# Reading a nanobody interface with a Rhododendron Myb/SANT-like protein

The target was a Myb/SANT-like domain-containing protein from Rhododendron, possibly a single domain of it, and the binder was a nanobody. All structures and effects described here were computed, and none was measured.

Target sequence: MASKIWSEAEESQLLSALTSTIQSPMWNAEQGTFNPSYVNYLQGLMAVEFPDAPIEDFHIKTKITSWKQTCKIIMNLIHAPGFDWDPTRHEVVAKDDVWVAYLQDHPQAKMAKGVQFPQFNDWCLCFVRPNP

Starting nanobody: QVQLVESGGGVVQAGGSLRLSCAASGSGIIILQSAWYRQAPGNVRRLVAAIRSPGTSVNYEDSVRGRFTISRDNAENTVSLQMNSLKPEDTAIYYCNVKYIDMSEFQIEDSWGQGTQVTVSS

Predicted starting complex, target first:
């Protein structure tokens, strides 16, 4: 099955829908997870907003999984020695030798070097477990 | 840890206005969202308005939409709630809330103000 190409408008709407429901009964605050039926609910909202763009449940699951993976990569980076978060630039910052050493053991983190993530705060709200 | 100081509550006549303010202090944190909640007697605490960081995304309870405005001053690290056209049913204790990540933690933290009373008389 061919992967979907998401427009900026589609991504913004999905993330907005996801963040607006954290305060709803679909969000399980204790476990930091959404209700199992939530993807179908999101698909319904997206169909209203983009009636000419067929967005299926599996497109939404794949996008959310990708956001979760990226969020986890950034969280691991900013908690590692020598790394920091620039909240103005929305970017992971570290000296080049710190990056070289970290990437030897975590090659997937290369996707975050030199990249700005303006959605990171919203990803944290959706995917990072609340302190009990 | 984030500390919150609320101000601006009081007694006002129906149709009047109040402005609530909440000053946040703390270092080594990433603020994700600032919000105002309210709790009327005998009820649970409920969201009134929220503003996410970064950006300008706002969310309002339906009953206050068009009457209340949440705003953030990043220079003063302050979130405000401008409350216009106040009604007796807006009477409640209003609480400031901030959701954040402490850079030493892998979890989202909540910080709450002590509450400020808003009383709207008819």
């Amino acid at each position: 099955m061919a992967s979907k190409i998401w427009s900026e408008a589609e991504e913004s709407q999905l993330l907005s829908a996801l963040t607006s429901t954290i305060q709803s009964p679909m969000w399980n605050a204790e476990q930091g997870t959404f209700n199992p039926s939530y993807v179908n609910y999101l698909q319904g909202l997206m169909a209203v907003e983009f009636p000419d763009a067929p967005i299926e449940d599996f497109h939404i699951k794949t996008k959310i999984t990708s956001w979760k993976q990226t969020c986890k990569i950034i969280m691991n980076l900013i908690h590692a020695p020598g790394f920091d978060w620039d909240p103005t630039r929305h970017e992971v910052v570290a000296k080049d030798d710190v990056w070289v050493a970290y990437l030897q053991d975590h090659p997937q983190a290369k996707m975050a070097k030199g990249v700005q993530f303006p959605q990171f705060n919203d990803w944290c709200l959706c995917f990072v477990r609340p302190n009990p | 840890q984030v500390q919150l100081v609320e101000s601006g509550g009081g007694v006002v006549q129906a149709g009047g206005s109040l402005r609530l303010s909440c000053a946040a202090s703390g270092s080594g944190i990433i603020i994700l969202q600032s919000a105002w909640y309210r709790q009327a007697p005998g009820n649970v605490r409920r969201l009134v308005a929220a503003i996410r960081s970064p950006g300008t995304s706002v969310n309002y309870e339906d009953s206050v939409r068009g009457r209340f405005t949440i705003s953030r001053d990043n220079a003063e690290n302050t979130v405000s709630l401008q409350m216009n056209s106040l009604k007796p049913e807006d009477t409640a204790i209003y609480y400031c809330n901030v959701k954040y990540i402490d850079m030493s933690e892998f979890q989202i933290e909540d910080s709450w103000g002590q509450g400020t009373q808003v009383t709207v008389s008819s």

Residues are numbered sequentially along each chain, not by an antibody scheme. In the starting model, all three binding loops met the target. CDR1 lay against the target's W85, N121, C124 and L125, while CDR2 reached H90, N121, D122 and L125. CDR3 stretched from the helix carrying M75, I78 and H79, across C124 and L125, to the loop from V128 to N131.

Each step tested one nanobody mutation against the baseline, the best design up to that point.

## The middle of CDR3

The first mutation was M103L, where methionine rested against the target's I78 and hydrogen-bonded through its backbone to H79. Modeling suggested that the binder retained its affinity, and the baseline was unchanged. Leucine kept both interactions, so it seemed to be an equivalent hydrophobic partner for I78.

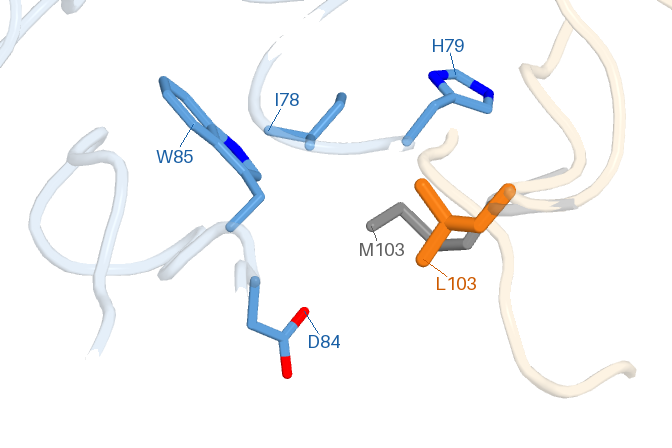
M103L beside the target's I78, H79, D84 and W85, with the old side chain in gray, the new one in orange and target residues in blue. These views use one predicted model apiece and draw its polar contacts as dashes; only those that persist from model to model count as bonds in the text.

Next door, S104Q replaced a serine that only grazed the target's H79. The variant was predicted to associate about as readily as the baseline and was not kept. Glutamine also just brushed H79, its extra length apparently finding nothing to hold.

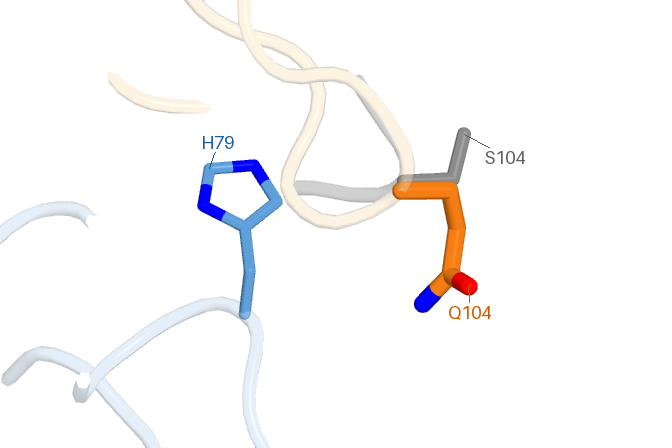
S104Q with the target's H79.

## Around the target's N121 and D122

In CDR2, P54R replaced a proline that sat against the target's H90 and N121. Predicted affinity fell, and proline stayed. Arginine touched H90 and P118 and hydrogen-bonded to the P118 backbone, but left N121. Elsewhere, the binder's S53 bonded to N121 through its side chain instead of its backbone, M103 gained contact with D84, and I108 lost L125. The rigid proline may have held the loop in a shape worth more than the new bond.

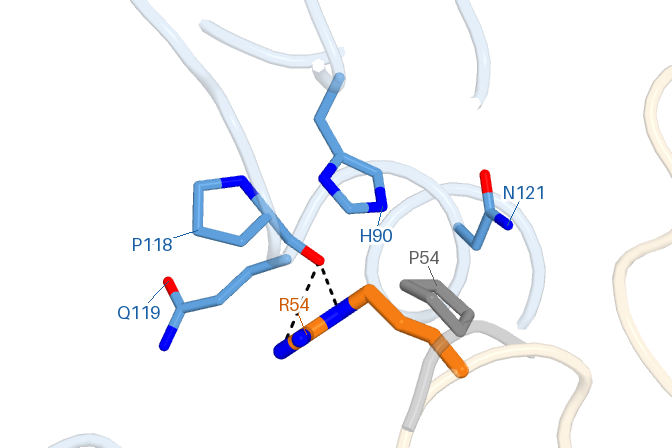
P54R with the target's H90, P118, Q119 and N121.

In CDR1, L32V shortened a leucine nestled among the target's N121, C124 and L125. Predicted engagement was severely impaired, and the mutation was dropped. The variant could not be placed reliably on the target, leaving no contacts to interpret. Valine may have been too short to fill a spot on which the whole arrangement depended.

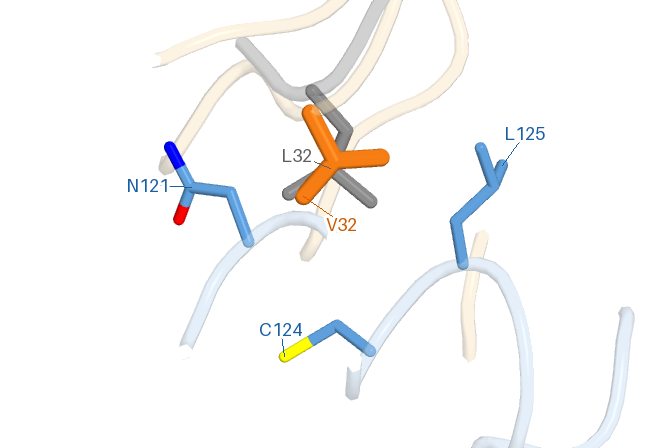
L32V with the target's N121, C124 and L125.

R52D reversed the charge of a CDR2 arginine that formed a salt bridge with the target's D122 and leaned on L125. This made for a worse binder in the model, so arginine remained. Aspartate put a negative charge near D122, probably turning attraction into repulsion. The binder's P54 also lost H90, and S53 again traded its backbone bond to N121 for a side-chain one.

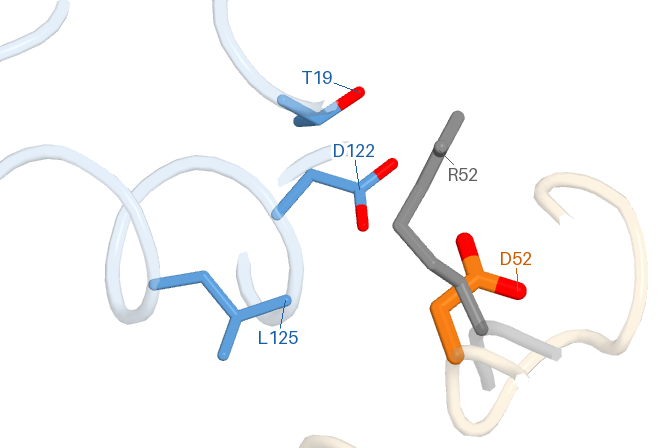
R52D with the target's T19, D122 and L125.

S53A removed the hydroxyl from the serine whose backbone bonded to the target's N121. Modeling suggested a loss of affinity, and serine was retained. Alanine kept the backbone bond, so the contacts did not explain the result. The hydroxyl may have helped support the loop's shape or its polar surroundings.

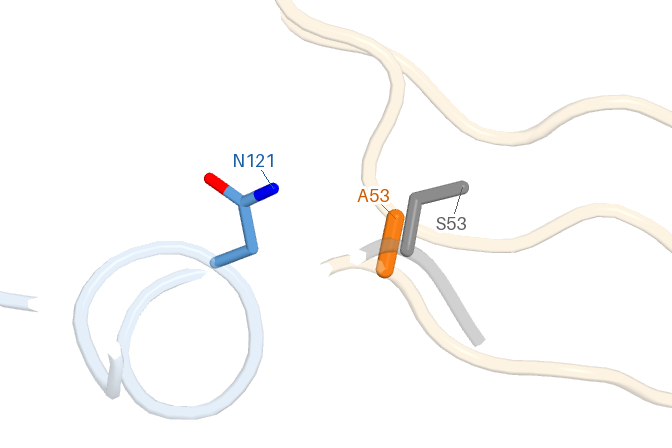
S53A with the target's N121.

## The flanks of CDR3 and the surface near the target's L125

F106Q replaced a CDR3 phenylalanine lying against the target's H79. The variant was predicted to associate more readily and became the baseline. Glutamine still touched H79, and the binder's D102 gained a backbone hydrogen bond to that histidine. A slimmer, polar side chain may have let the loop settle more comfortably against the helix.

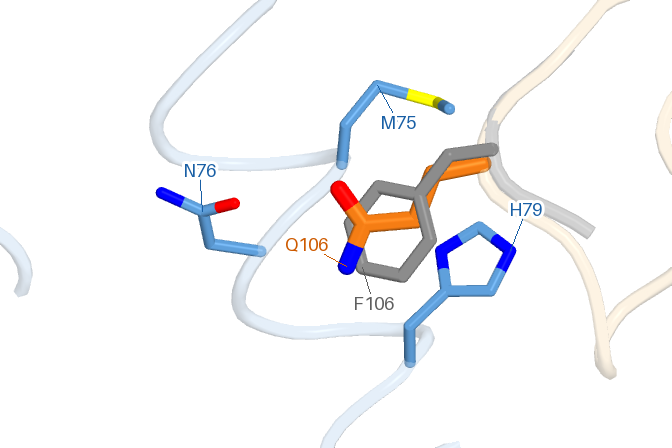
F106Q with the target's M75, N76 and H79.

L32F put an aromatic ring in place of the leucine among the target's N121, C124 and L125. Predicted affinity fell steeply, and leucine stayed. As with valine, no dependable bound arrangement emerged. With both a smaller and a larger hydrophobic residue faring so poorly, the site appeared to select for size and shape.

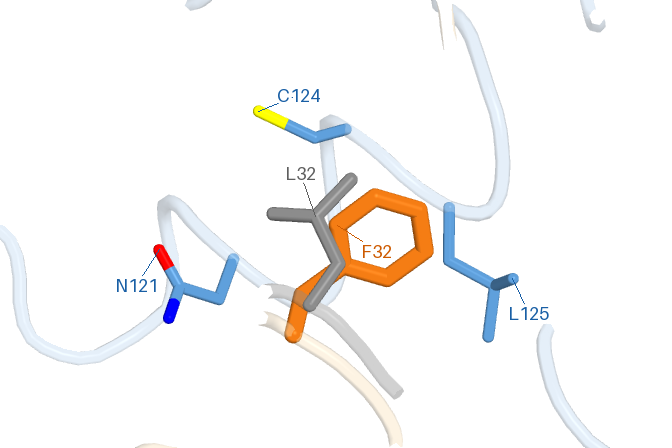
L32F with the target's N121, C124 and L125.

I108L altered an isoleucine that touched the target's L125 and V128 and paired backbone to backbone with R129 and N131. Engagement was predicted to be enhanced, and the mutation joined F106Q in the baseline. Leucine kept V128 and the backbone pairing but no longer touched L125, so added contacts could not account for the gain. Moving the branch point away from the backbone may have eased the fit.

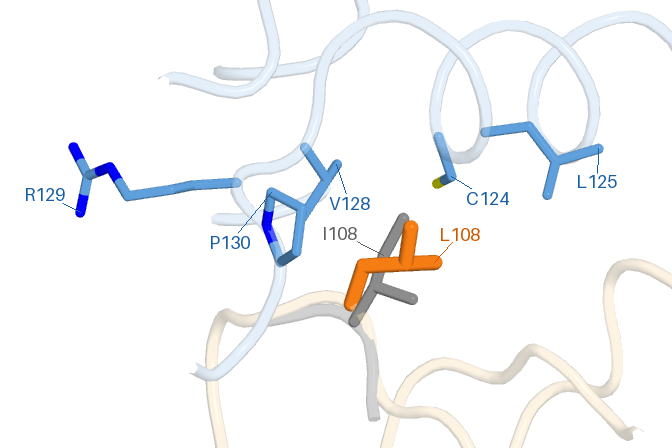
I108L with the target's C124, L125, V128, R129 and P130.

R52L removed the charge from the arginine, which in this baseline lay against the target's T19, D122 and L125 and still formed its salt bridge. The model gave a worse binder, and the mutation was discarded. Leucine made only glancing contact with those residues. Together with R52D, this suggested that avoiding repulsion was not enough, and that arginine's reach and positive charge were useful in themselves.

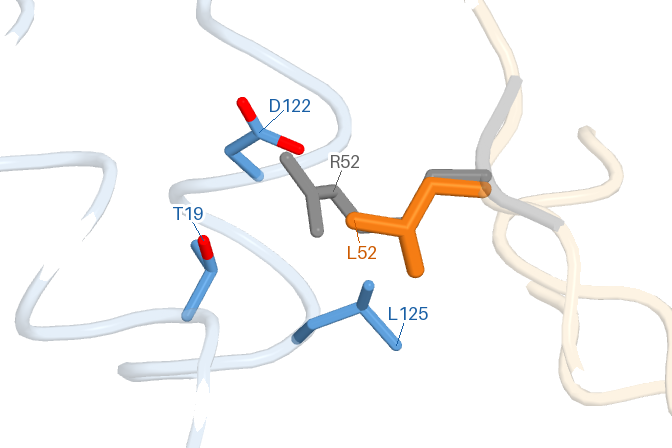
R52L with the target's T19, D122 and L125.

## The target's H79 region and the rim of the site

M103I changed the methionine, which now touched the target's I78 and D84 and bonded through its backbone to H79. Modeling suggested a gain in affinity, and the mutation was carried forward with F106Q and I108L.

Isoleucine kept only the I78 contact, but its neighbors rearranged. The backbone bonds to H79 from the binder's residues 102, 103 and 105 gave way to one from S104, and Q106 now lay against the target's M75 and bonded to its backbone. The binder's Q33 also lost L125. Since leucine had changed little here, isoleucine's branching next to the backbone may have steered the loop into a better position.

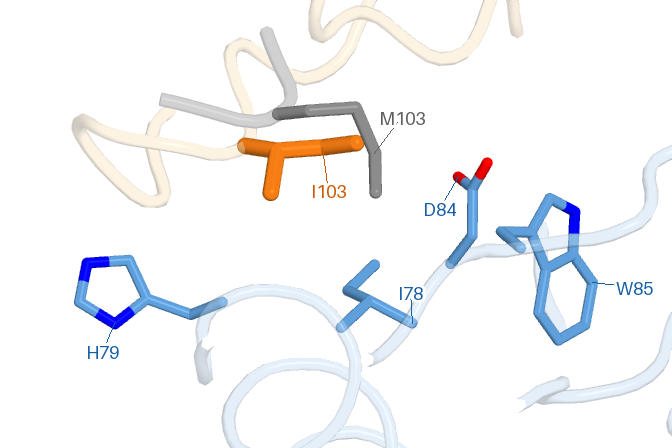
M103I with the target's I78, H79, D84 and W85.

G28R added a long side chain at a CDR1 glycine with no consistent target contact. The variant was predicted to associate about as readily as the baseline, so glycine stayed. Arginine formed a salt bridge with the target's D84 and hydrogen bonds to the backbone of I78 and F83, while the binder's Q106 lost its bond to M75. That loss, or the cost of immobilizing and desolvating arginine, may have offset the gains.

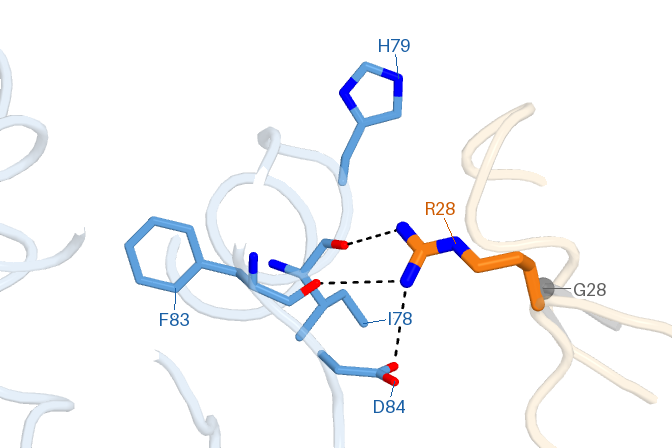
G28R with the target's I78, H79, F83 and D84.

E109D shortened a CDR3 glutamate that touched and hydrogen-bonded to the target's N131. Predicted affinity stayed about where it was, as did the baseline. Aspartate made the same interactions, suggesting that either length of acidic side chain could serve.

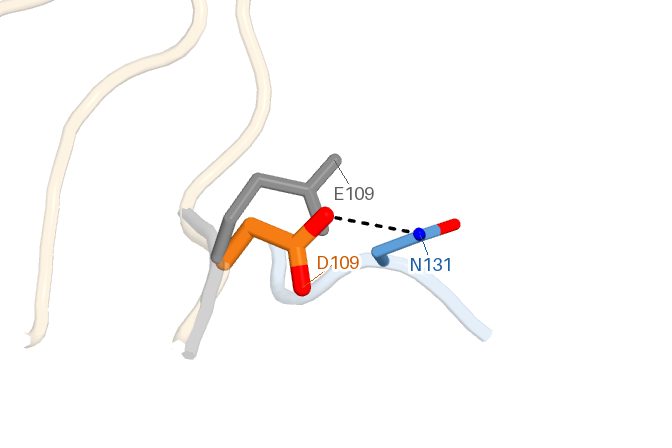
E109D with the target's N131.

S53T added a methyl group to the serine bonded through its backbone to the target's N121. Engagement was predicted to be preserved, and the mutation was not adopted. Threonine kept that bond and added a side-chain bond to N121, while the binder's I103 gained a backbone bond to H79. The contrast with alanine supported a role for the hydroxyl, though the extra bonds brought no clear benefit.

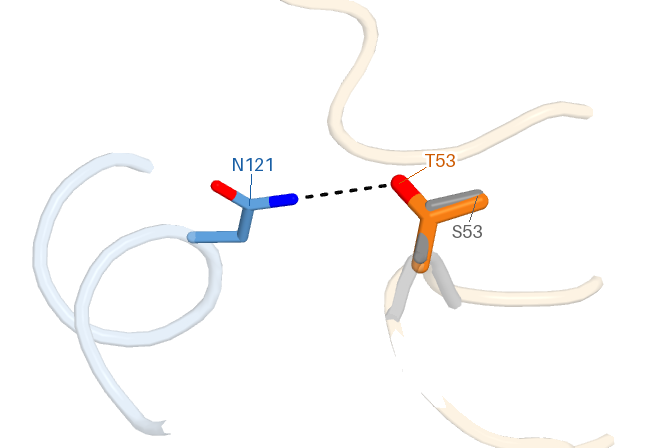
S53T with the target's N121.

I103T put a smaller, polar residue in place of the isoleucine resting on the target's I78. This made for a worse predicted binder, and isoleucine remained. Threonine still touched I78 and gained a backbone bond to H79. Because it also branches next to the backbone, branching alone seemed insufficient without hydrophobic bulk.

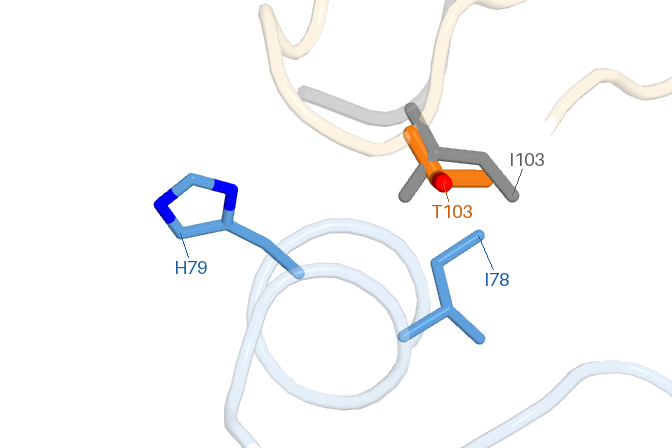
I103T with the target's I78 and H79.

S104T changed the serine whose backbone now bonded to the target's H79. Modeling suggested that affinity was retained, and the baseline stood. Threonine kept the bond, and the binder's I103 added its own backbone bond to H79. As with glutamine earlier, the side chain seemed to matter little, plausibly because this position engaged mainly through its backbone.

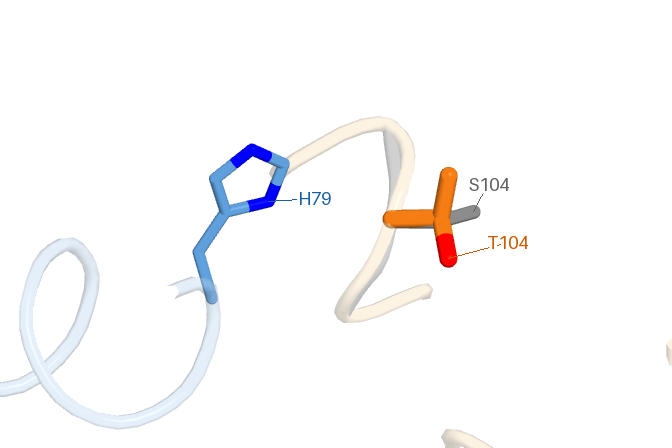
S104T with the target's H79.

Q106I replaced the glutamine, which lay against the target's M75 and H79 and hydrogen-bonded to N76 and the M75 backbone. The variant was predicted to associate less readily and was set aside. Isoleucine still touched M75 and H79 but could make neither bond. Having outperformed both phenylalanine and isoleucine, glutamine appeared to suit this spot through its polar amide.

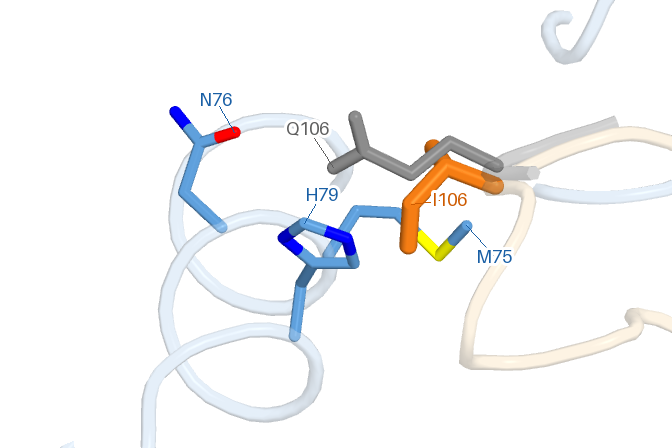
Q106I with the target's M75, N76 and H79.

## What the target favors

The best design carried M103I, F106Q and I108L, all in CDR3. It was predicted to bind far better than the start, with a confidently modeled interface.

Final nanobody: QVQLVESGGGVVQAGGSLRLSCAASGSGIIILQSAWYRQAPGNVRRLVAAIRSPGTSVNYEDSVRGRFTISRDNAENTVSLQMNSLKPEDTAIYYCNVKYIDISEQQLEDSWGQGTQVTVSS

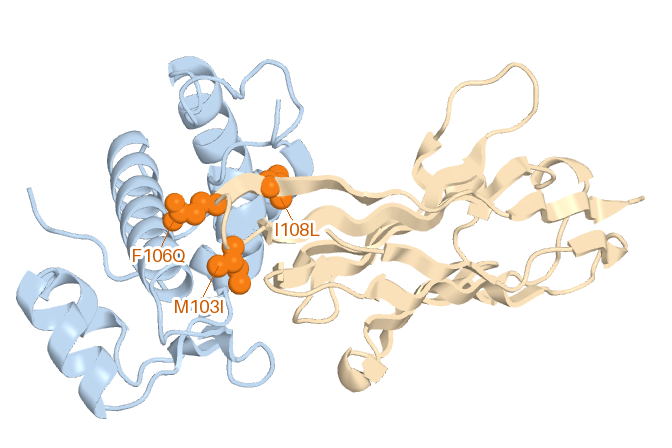
The final complex, with the target in pale blue, the binder in pale orange and the side chains that differ from the start as orange spheres.

Around the target's N121, D122, C124 and L125, the predictions favored keeping the binder's original residues: leucine at 32, arginine at 52 opposite D122, and proline at 54 against H90 and N121. Position 53 did best with serine or threonine. The binder's I30, K99 and I101 also contacted W85, L125 and M75 respectively, but were never varied.

In CDR3, the predictions favored hydrophobic isoleucine at 103 against the target's I78, polar glutamine at 106 beside M75, N76 and H79, and leucine at 108 against V128, with its backbone paired to R129 and N131. Positions 28, 104 and 109 tolerated the alternatives tried without gaining from them.

The predictions argued most strongly against resizing L32. They also disfavored an acidic or shorter hydrophobic residue at 52, loss of the hydroxyl at 53, arginine at 54, threonine at 103 and hydrophobic residues at 106. Extra hydrogen bonds alone were a poor guide, and the modeled gains seemed to come from matching shape and polarity to each part of the surface.